# Side-chain variants of a nanobody against ribosomal protein bS6

The nanobody covered a β-sheet face and an adjoining loop of small ribosomal subunit protein bS6 from Chloroflexota. The strands presented a patch of aliphatic and aromatic side chains bordered by charged residues, while the loop offered a tyrosine and exposed backbone groups.

Target sequence: MRSYELVFILQPELDDTAVEGLVEKVKGWITEAGGTVSKIDRWGKRRLAYPINKRREGQYILFDMNMPPAFSNELERNLRFQEQVMRFLIVNRD

Starting nanobody: EVQLLESGGGEVQPGGSLRLSCAASGFTFSSYHTSWYRQAPGKQREWVSIIKTDGDTNYAESVKGRFTISRDNAKNTLYLQMSSLRAEDTAVYYCARAKENTPFDNLARYAQYWGQGTLVTVKP

A model of the two together, with the target as the first chain:
């Protein structure tokens, strides 16, 4: 188990129910791998650093978490398959 | 050693203009997104603008239409042209870059290299 930070950007058009559903889905992948999500920060809709798919805003979610290092590649793959996830970054917190 | 050094700050009347510069050294300037941030007294540091390696730019809503980011790769210099200045623009302005280019380069938490800042004061 190692500590990670996951930041991801969701489509700005998602309503609160869709956002929470996706947050729970991502959390579920981590917990099924034996990890834990210790903190979830919802920063809300914010301006992007630059446009992504013609969108100028996105909804930012931050996880403080731990998981097996071996799961990080699968987590990235799962995030890439989620249409609602525009971008993500996993940062080792060591 | 990565170094960033801001200059061009000063006092200005409302509606006035200033041009800030950020001299960069210790890295291949053209290979990194670079950003301006500002910090008003008693407030958190906030993102102002970014210029990407391909020249694409974006701005915080509060400054859009009034500020223009640019750069000169031959001089390793980032610029911020500020116009129509208002009292709320009073702040220390910083240039910054992250360790690596990411779509999250508008978040101060991921900026690794900072200048010491230059003060802009818009008189009431």
């Amino acid at each position: 188990m190692r500590s990670y930070e996951l930041v991801f950007i969701l489509q700005p058009e998602l309503d609160d129910t869709a956002v929470e559903g996706l947050v729970e889905k991502v959390k579920g992948w981590i917990t099924e791998a034996g990890g834990t999500v210790s903190k979830i920060d919802r920063w809300g809709k914010r301006r992007l650093a630059y446009p992504i798919n013609k969108r100028r805003e996105g909804q930012y979610i931050l996880f403080d978490m731990n998981m097996p290092p071996a799961f990080s590649n699968e987590l990235e793959r799962n995030l890439r398959f989620q249409e609602q996830v525009m971008r993500f970054l996993i940062v080792n917190r060591d | 050693e990565v170094q960033l050094l801001e200059s061009g700050g000063g006092e200005v009347q409302p509606g006035g203009s200033l041009r800030l510069s950020c001299a960069a050294s210790g890295f291949t300037f053209s290979s990194y997104h670079t950003s301006w941030y500002r910090q008003a007294p008693g407030k958190q540091r906030e993102w102002v603008s970014i210029i990407k390696t391909d020249g694409d730019t974006n701005y915080a809503e509060s400054v859009k239409g009034r500020f223009t980011i640019s750069r000169d790769n031959a001089k390793n210099t980032l610029y911020l042209q500020m116009s129509s200045l208002r009292a709320e623009d009073t702040a220390v302005y910083y240039c910054a870059r992250a360790k690596e280019n990411t779509p999250f380069d508008n978040l101060a938490r991921y900026a690794q290299y900072w200048g010491q800042g230059t003060l802009v004061t818009v008189k009431p």

Binder CDR3 lay across the sheet around target Val7, Ile9, Tyr60 and Leu89, while CDR2 and nearby framework residues met the target segment from Arg47 to Tyr50. Numbering is sequential along each chain and follows no antibody scheme.

All structures and effects on binding described here were computed, not measured. Each variant was made by mutating the template, the best nanobody up to that point, and was compared with it.

## 1. Leu107Ile

In the starting design, CDR3 Leu107 rested against target Trp43 and Tyr60. The isoleucine variant scored below the template. It gave no reliable pose, so the effect of moving the side-chain branch nearer the backbone could not be traced to particular contacts.

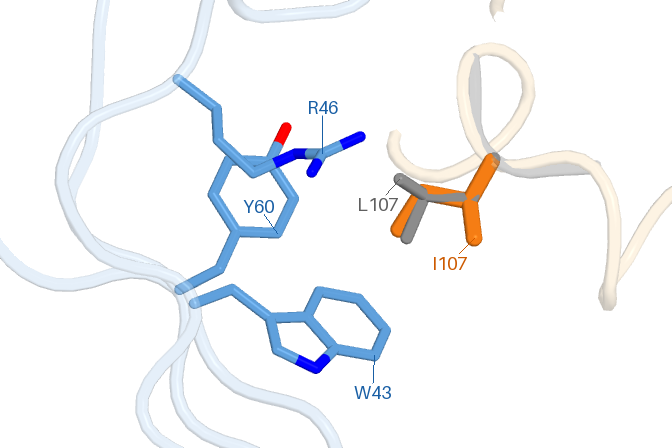
Leu107Ile, with the old side chain in gray, the new one in orange, and target Trp43, Arg46 and Tyr60 in blue. In every panel, a dashed line is a polar contact in that particular model; the text goes by what most predictions agree on, which may be fewer bonds.

## 2. Thr102Ser

This mutation removed a methyl group from CDR3 Thr102, which lay against target Leu89. The variant scored far above the template and replaced it. Ser102 only grazed target Tyr50, so direct contacts did not explain the gain; the smaller residue may have let this version of the loop settle differently.

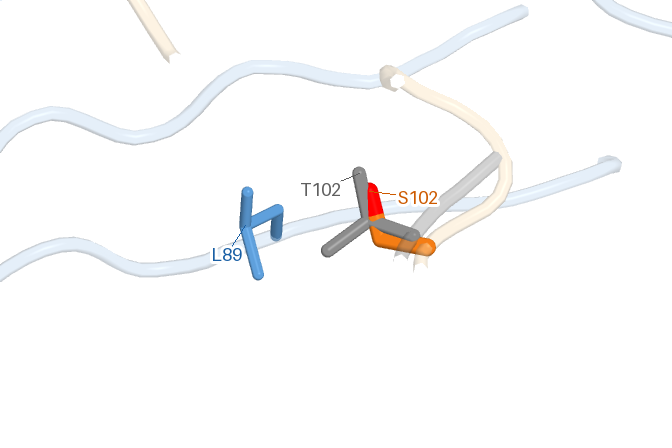
Thr102Ser beside target Leu89.

## 3. Lys99Leu

Lys99, near the start of CDR3, had no lasting contact with the target. Leucine here scored far below the Ser102 template, and the complex could not be modelled with confidence. The lysine may have supported the loop's own conformation.

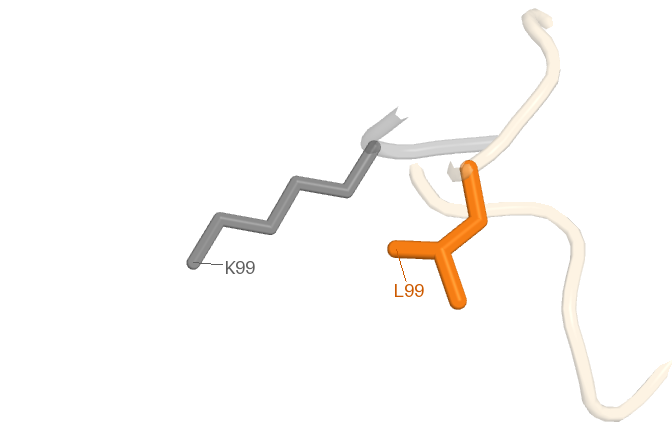
Lys99Leu, with no target residue near enough to be drawn.

## 4. His33Ile + Phe104Ile

CDR1 His33 brushed target Tyr50, whereas CDR3 Phe104 sat among target Val7, Ile9, Tyr60, Arg87, Phe88 and Leu89. Together the mutations scored far below the template, leaving no dependable pose. Isoleucine probably could not fill the space occupied by the ring, although neither mutation was tested alone.

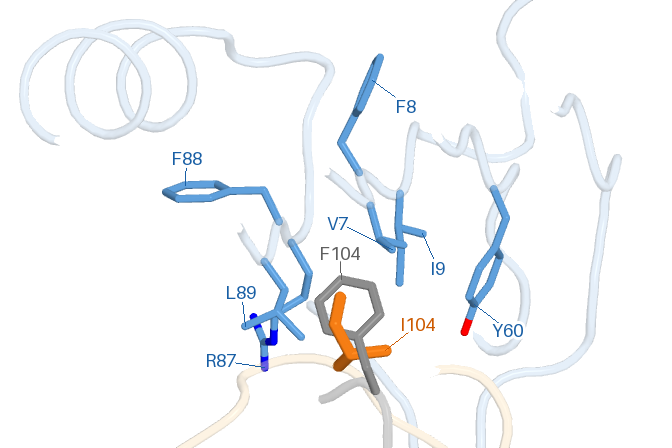
Phe104Ile among target residues including Val7, Ile9, Tyr60 and Leu89.

## 5. Leu107Ile

Binder Leu107, the neighbor of target Trp43 and Tyr60, was again changed to isoleucine, now alongside Ser102. The result scored far below the template. Ile107 reached both aromatic residues, but binder Asn58 lost its hydrogen bond to the backbone of target Ala49. The altered branching may have shifted how the nanobody sat in this background.

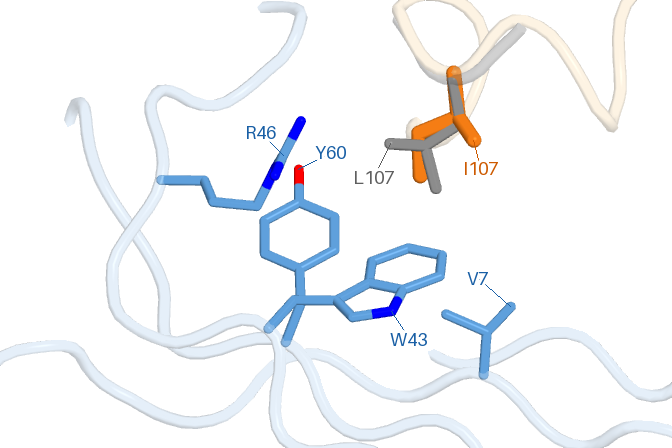
Leu107Ile with target Val7, Trp43, Arg46 and Tyr60.

## 6. Asn58Pro + Asn106Phe

CDR2 Asn58 hydrogen-bonded to the backbone of target Leu48 and Ala49, and CDR3 Asn106 to target Tyr60 and the Arg47 backbone. With both replaced, the variant scored far below the template and had no credible placement. Neither new side chain could reproduce an amide's hydrogen bonds, and proline may also have distorted CDR2.

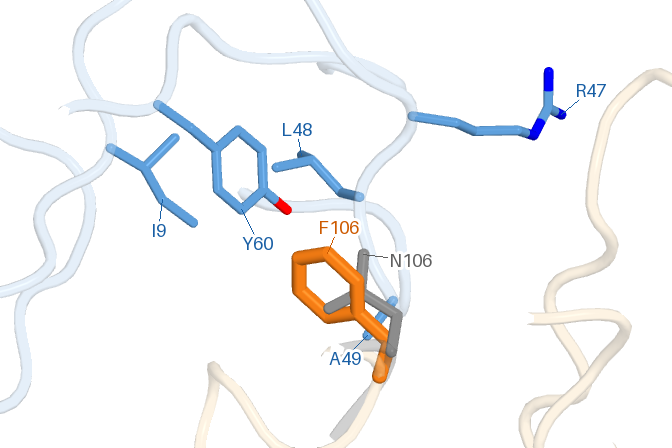
Asn106Phe, laid onto the earlier design's pose, with target Ile9, Arg47, Leu48, Ala49 and Tyr60.

## 7. Ile50Leu

CDR2 Ile50 leaned on target Ala49. Its leucine isomer scored about level with the template, which was retained. Leu50 made only marginal contact with that alanine, suggesting that close packing here contributed little.

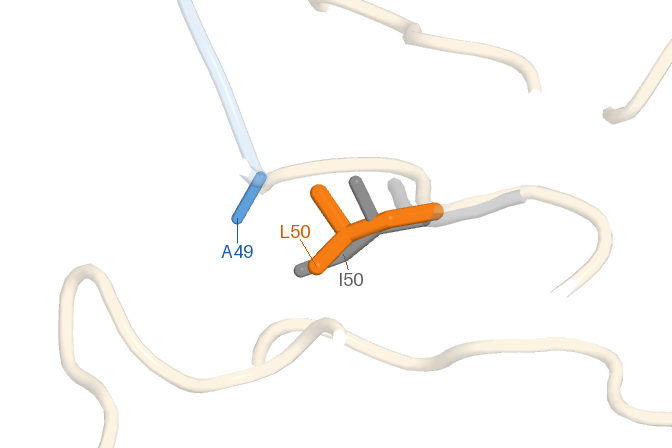
Ile50Leu next to target Ala49.

## 8. Phe104Ile + Asn106Ile

Binder Phe104 covered the hydrophobic center of the sheet, and Asn106 linked target Tyr60 to the target Arg47 backbone. The double isoleucine variant scored far below the template. No trustworthy complex emerged, plausibly because broad ring packing and side-chain hydrogen bonds were removed at once.

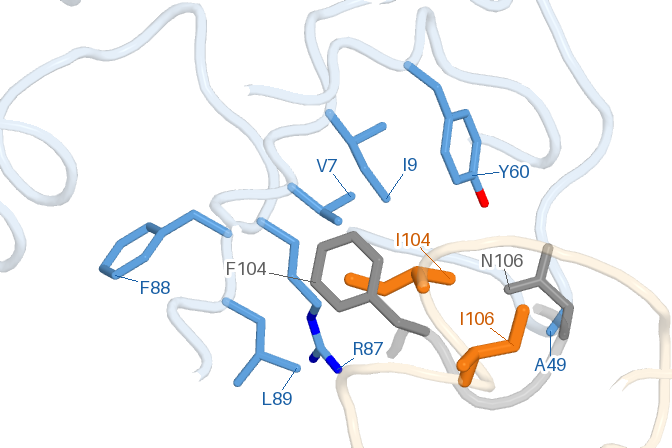
Phe104Ile + Asn106Ile with target residues including Val7, Ile9, Ala49, Tyr60 and Leu89.

## 9. Asn106Leu

Binder Asn106, which touched target Ala49 in addition to making its hydrogen bonds, was here mutated alone. Leucine scored far below the template and left the pose uncertain. Because the two residues are similar in size, the position appeared to need the polar amide, which can satisfy backbone and hydroxyl groups shielded from water.

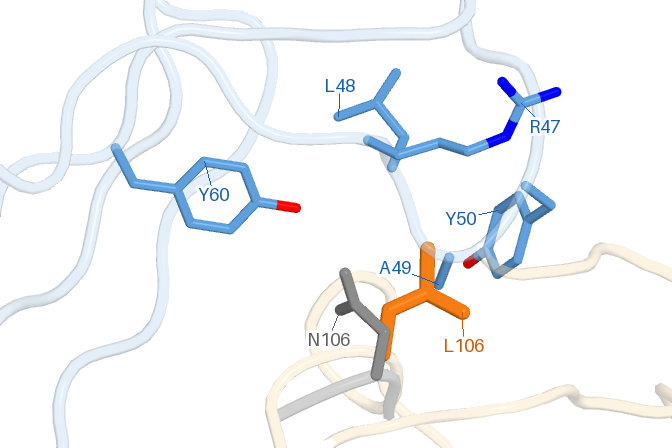
Asn106Leu, laid onto the earlier design's pose, with target Arg47 to Tyr50 and Tyr60.

## 10. Lys52Tyr + Arg109Phe

CDR2 Lys52 lay against target Tyr50. CDR3 Arg109 formed a salt bridge with target Glu5, contacted target Trp43 and sat near the like-charged target Arg93. The aromatic pair scored far below the template, without a reliable pose. Loss of the salt bridge was a likely contributor, but the tyrosine's share was unknown.

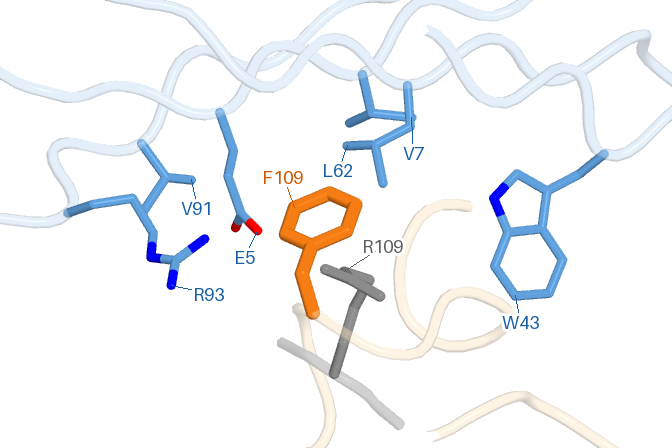
Arg109Phe with target residues including Glu5, Trp43 and Arg93.

## 11. Tyr59Leu + Tyr110Phe

CDR2 Tyr59 bonded through its backbone to target Arg47, while CDR3 Tyr110 hydrogen-bonded to target Glu5 and contacted target Val7. This variant scored far below the template and could not be placed confidently. The missing hydroxyl at position 110 may have mattered, as may altered support for CDR2 at position 59.

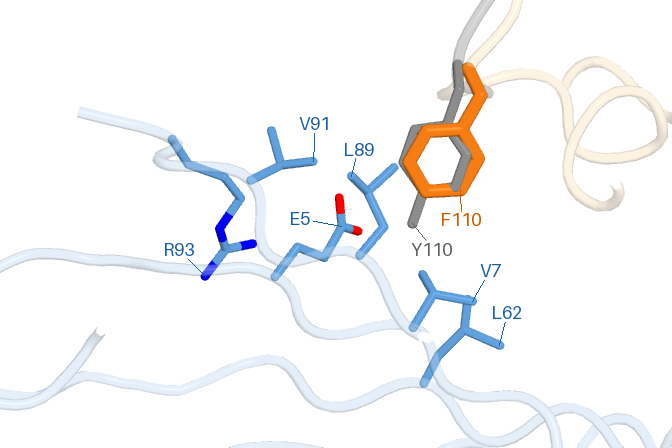
Tyr110Phe with target residues including Glu5, Val7, Leu89 and Val91.

## 12. Leu107Glu

A negative charge was introduced where binder Leu107 met target Trp43 and Tyr60. The variant scored below the template. Glu107 gained a salt bridge with target Arg46 and kept the Tyr60 contact but not that with Trp43, and binder Arg109 newly reached target Leu62. Hydrogen bonds from binder Asn58 to the target Leu48 backbone and from binder Asn106 to target Tyr60 disappeared, and the losses apparently outweighed the new ion pair.

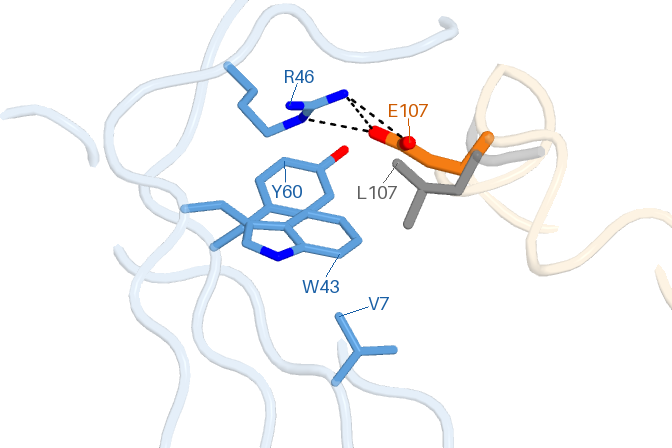
Leu107Glu with target Val7, Trp43, Arg46 and Tyr60.

## 13. Lys52Arg + Ser102Asn

Binder Lys52 and Ser102 both met target Tyr50, the serine only faintly. Enlarging both gave a variant that scored below the template. Arg52 kept that contact, while Asn102 reached target Leu89 and binder Arg109 reached target Leu62. However, binder Ile50 and Asn58 lost their packing against target Ala49, and Asn58 its bond to the target Leu48 backbone, suggesting a poorer fit of CDR2.

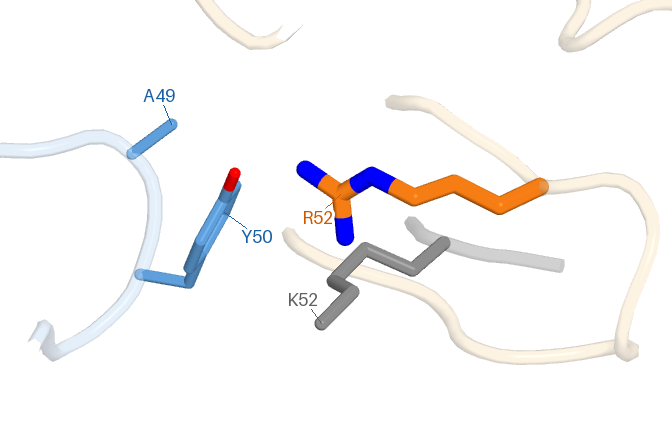
Lys52Arg beside target Ala49 and Tyr50.

## 14. Pro103Ala + Leu107Ile

In CDR3, Pro103 contacted target Tyr50 and Arg87, and Leu107 contacted target Trp43 and Tyr60. The pair scored on a par with the template and was not carried forward. Ala103 stayed against target Arg87 and made a backbone hydrogen bond to target Tyr50. Ile107 kept both aromatic partners, although binder Asn106 lost its bond to target Tyr60. The new backbone bond may have offset the cost of isoleucine seen earlier.

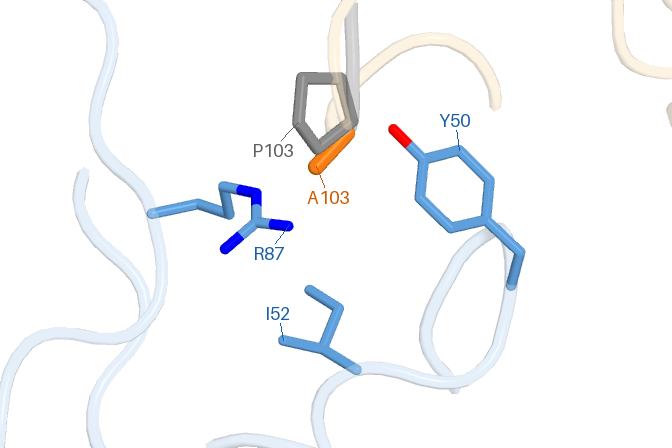
Pro103Ala with target Tyr50, Ile52 and Arg87.

## 15. Arg109Leu

Binder Arg109, paired with target Glu5 and resting on target Trp43, was replaced by itself. Leucine scored far below the template, and no convincing pose remained. The salt bridge therefore seemed worth more than any relief of repulsion from target Arg93.

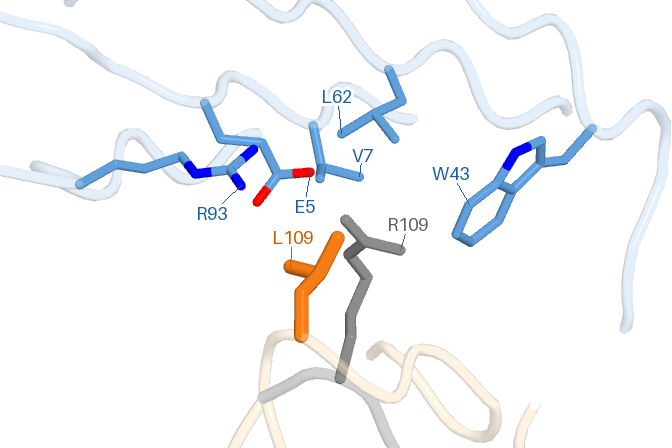
Arg109Leu with target Glu5, Val7, Trp43, Leu62 and Arg93.

## 16. Asp105Ala + Ala108Pro

CDR3 Asp105 only skimmed target Ala49, and its neighbor Ala108 had no persistent target contact. Scoring above the template, this variant became the new one. Neither replacement added contacts, and binder Ile50 lost its packing against target Ala49, so the interface offered no clear explanation. Proline may have stiffened the loop, or removing the charge may have helped; the two effects were not separated.

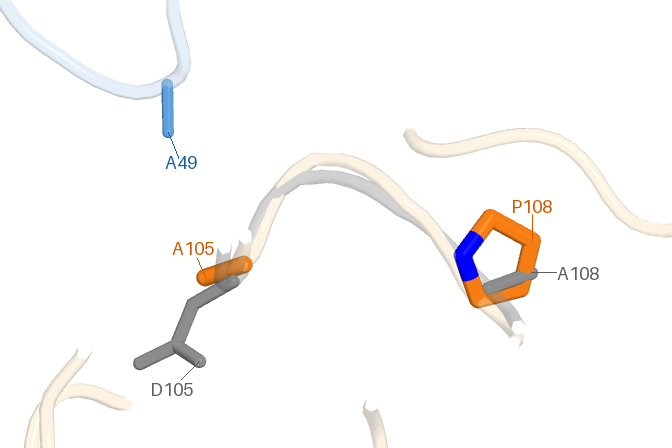
Asp105Ala + Ala108Pro with target Ala49.

## 17. Phe104Val + Arg109Lys

In the new template, binder Phe104 still covered the hydrophobic patch and Arg109 still paired with target Glu5. The smaller replacements scored far below it and yielded no well-defined complex. Valine probably underfilled the patch, and lysine, although positive, may not have matched arginine's reach.

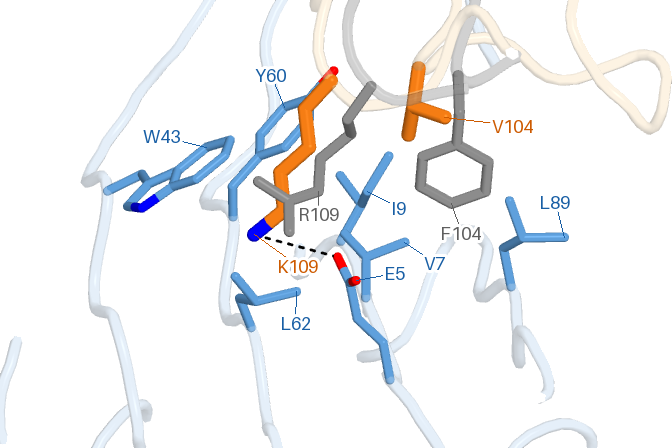
Phe104Val + Arg109Lys with target residues including Glu5, Val7, Ile9 and Tyr60.

## 18. Ser102Thr

Binder Ser102, in light contact with target Tyr50, was returned to threonine. The variant scored above the template and succeeded it. Thr102 touched target Tyr50 and Leu89 too lightly to account for the gain. Since serine had been preferred in variant 2, the preference presumably depended on the loop context set by Ala105 and Pro108.

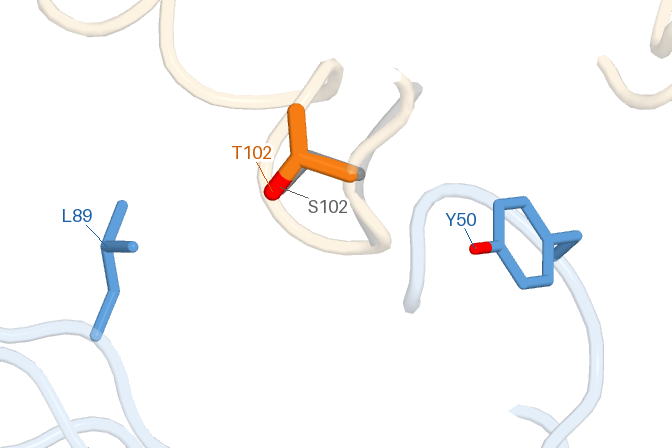
Ser102Thr with target Tyr50 and Leu89.

## 19. Arg109Gly

This mutation removed the binder side chain that formed the salt bridge with target Glu5. The variant scored far below the template. Gly109 made no stable target contact, binder Tyr110 no longer packed against target Glu5, and binder Tyr59 lost its backbone bond to target Arg47. Losing the ion pair, perhaps with added flexibility, seemed to unsettle the wider interface.

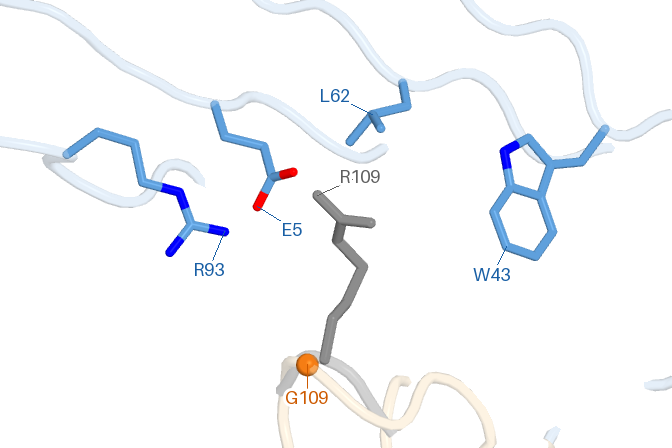
Arg109Gly with target Glu5, Trp43, Leu62 and Arg93.

## The resulting design and the target's preferences

Variant 18 was the best overall and scored far above the start, with a confidently predicted interface. Because position 102 had returned to threonine, it differed from the start only by Asp105Ala + Ala108Pro.

Final nanobody: EVQLLESGGGEVQPGGSLRLSCAASGFTFSSYHTSWYRQAPGKQREWVSIIKTDGDTNYAESVKGRFTISRDNAKNTLYLQMSSLRAEDTAVYYCARAKENTPFANLPRYAQYWGQGTLVTVKP

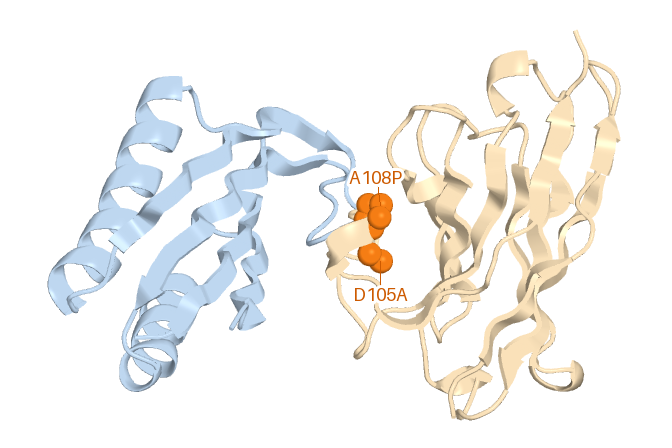
The final complex, with the target in pale blue, the binder in pale orange and the side chains that differ from the start as orange spheres.

The predictions favored a binder with a large hydrophobic ring on the sheet and specific polar partners around it. Phe104 supplied the ring, and every variant with a smaller residue there scored far below its template, although each carried a second mutation. Single mutations supported an amide at 106 for target Tyr60 and the Arg47 backbone, leucine at 107 against target Trp43 and Tyr60, and arginine at 109 for target Glu5. In the final model, binder Tyr110 also bonded to target Glu5, binder Asn58 held the target loop's backbone, and binder Glu61 paired with target Arg47.

The predictions disfavored replacing binder Asn106, Arg109 or Lys99 with hydrophobic residues, and gaining contacts at the expense of hydrogen bonds to the target backbone. They favored Ala105 and Pro108 together, with threonine at 102 in that setting. All three lay at the margin of the interface, where changes left the central contacts intact.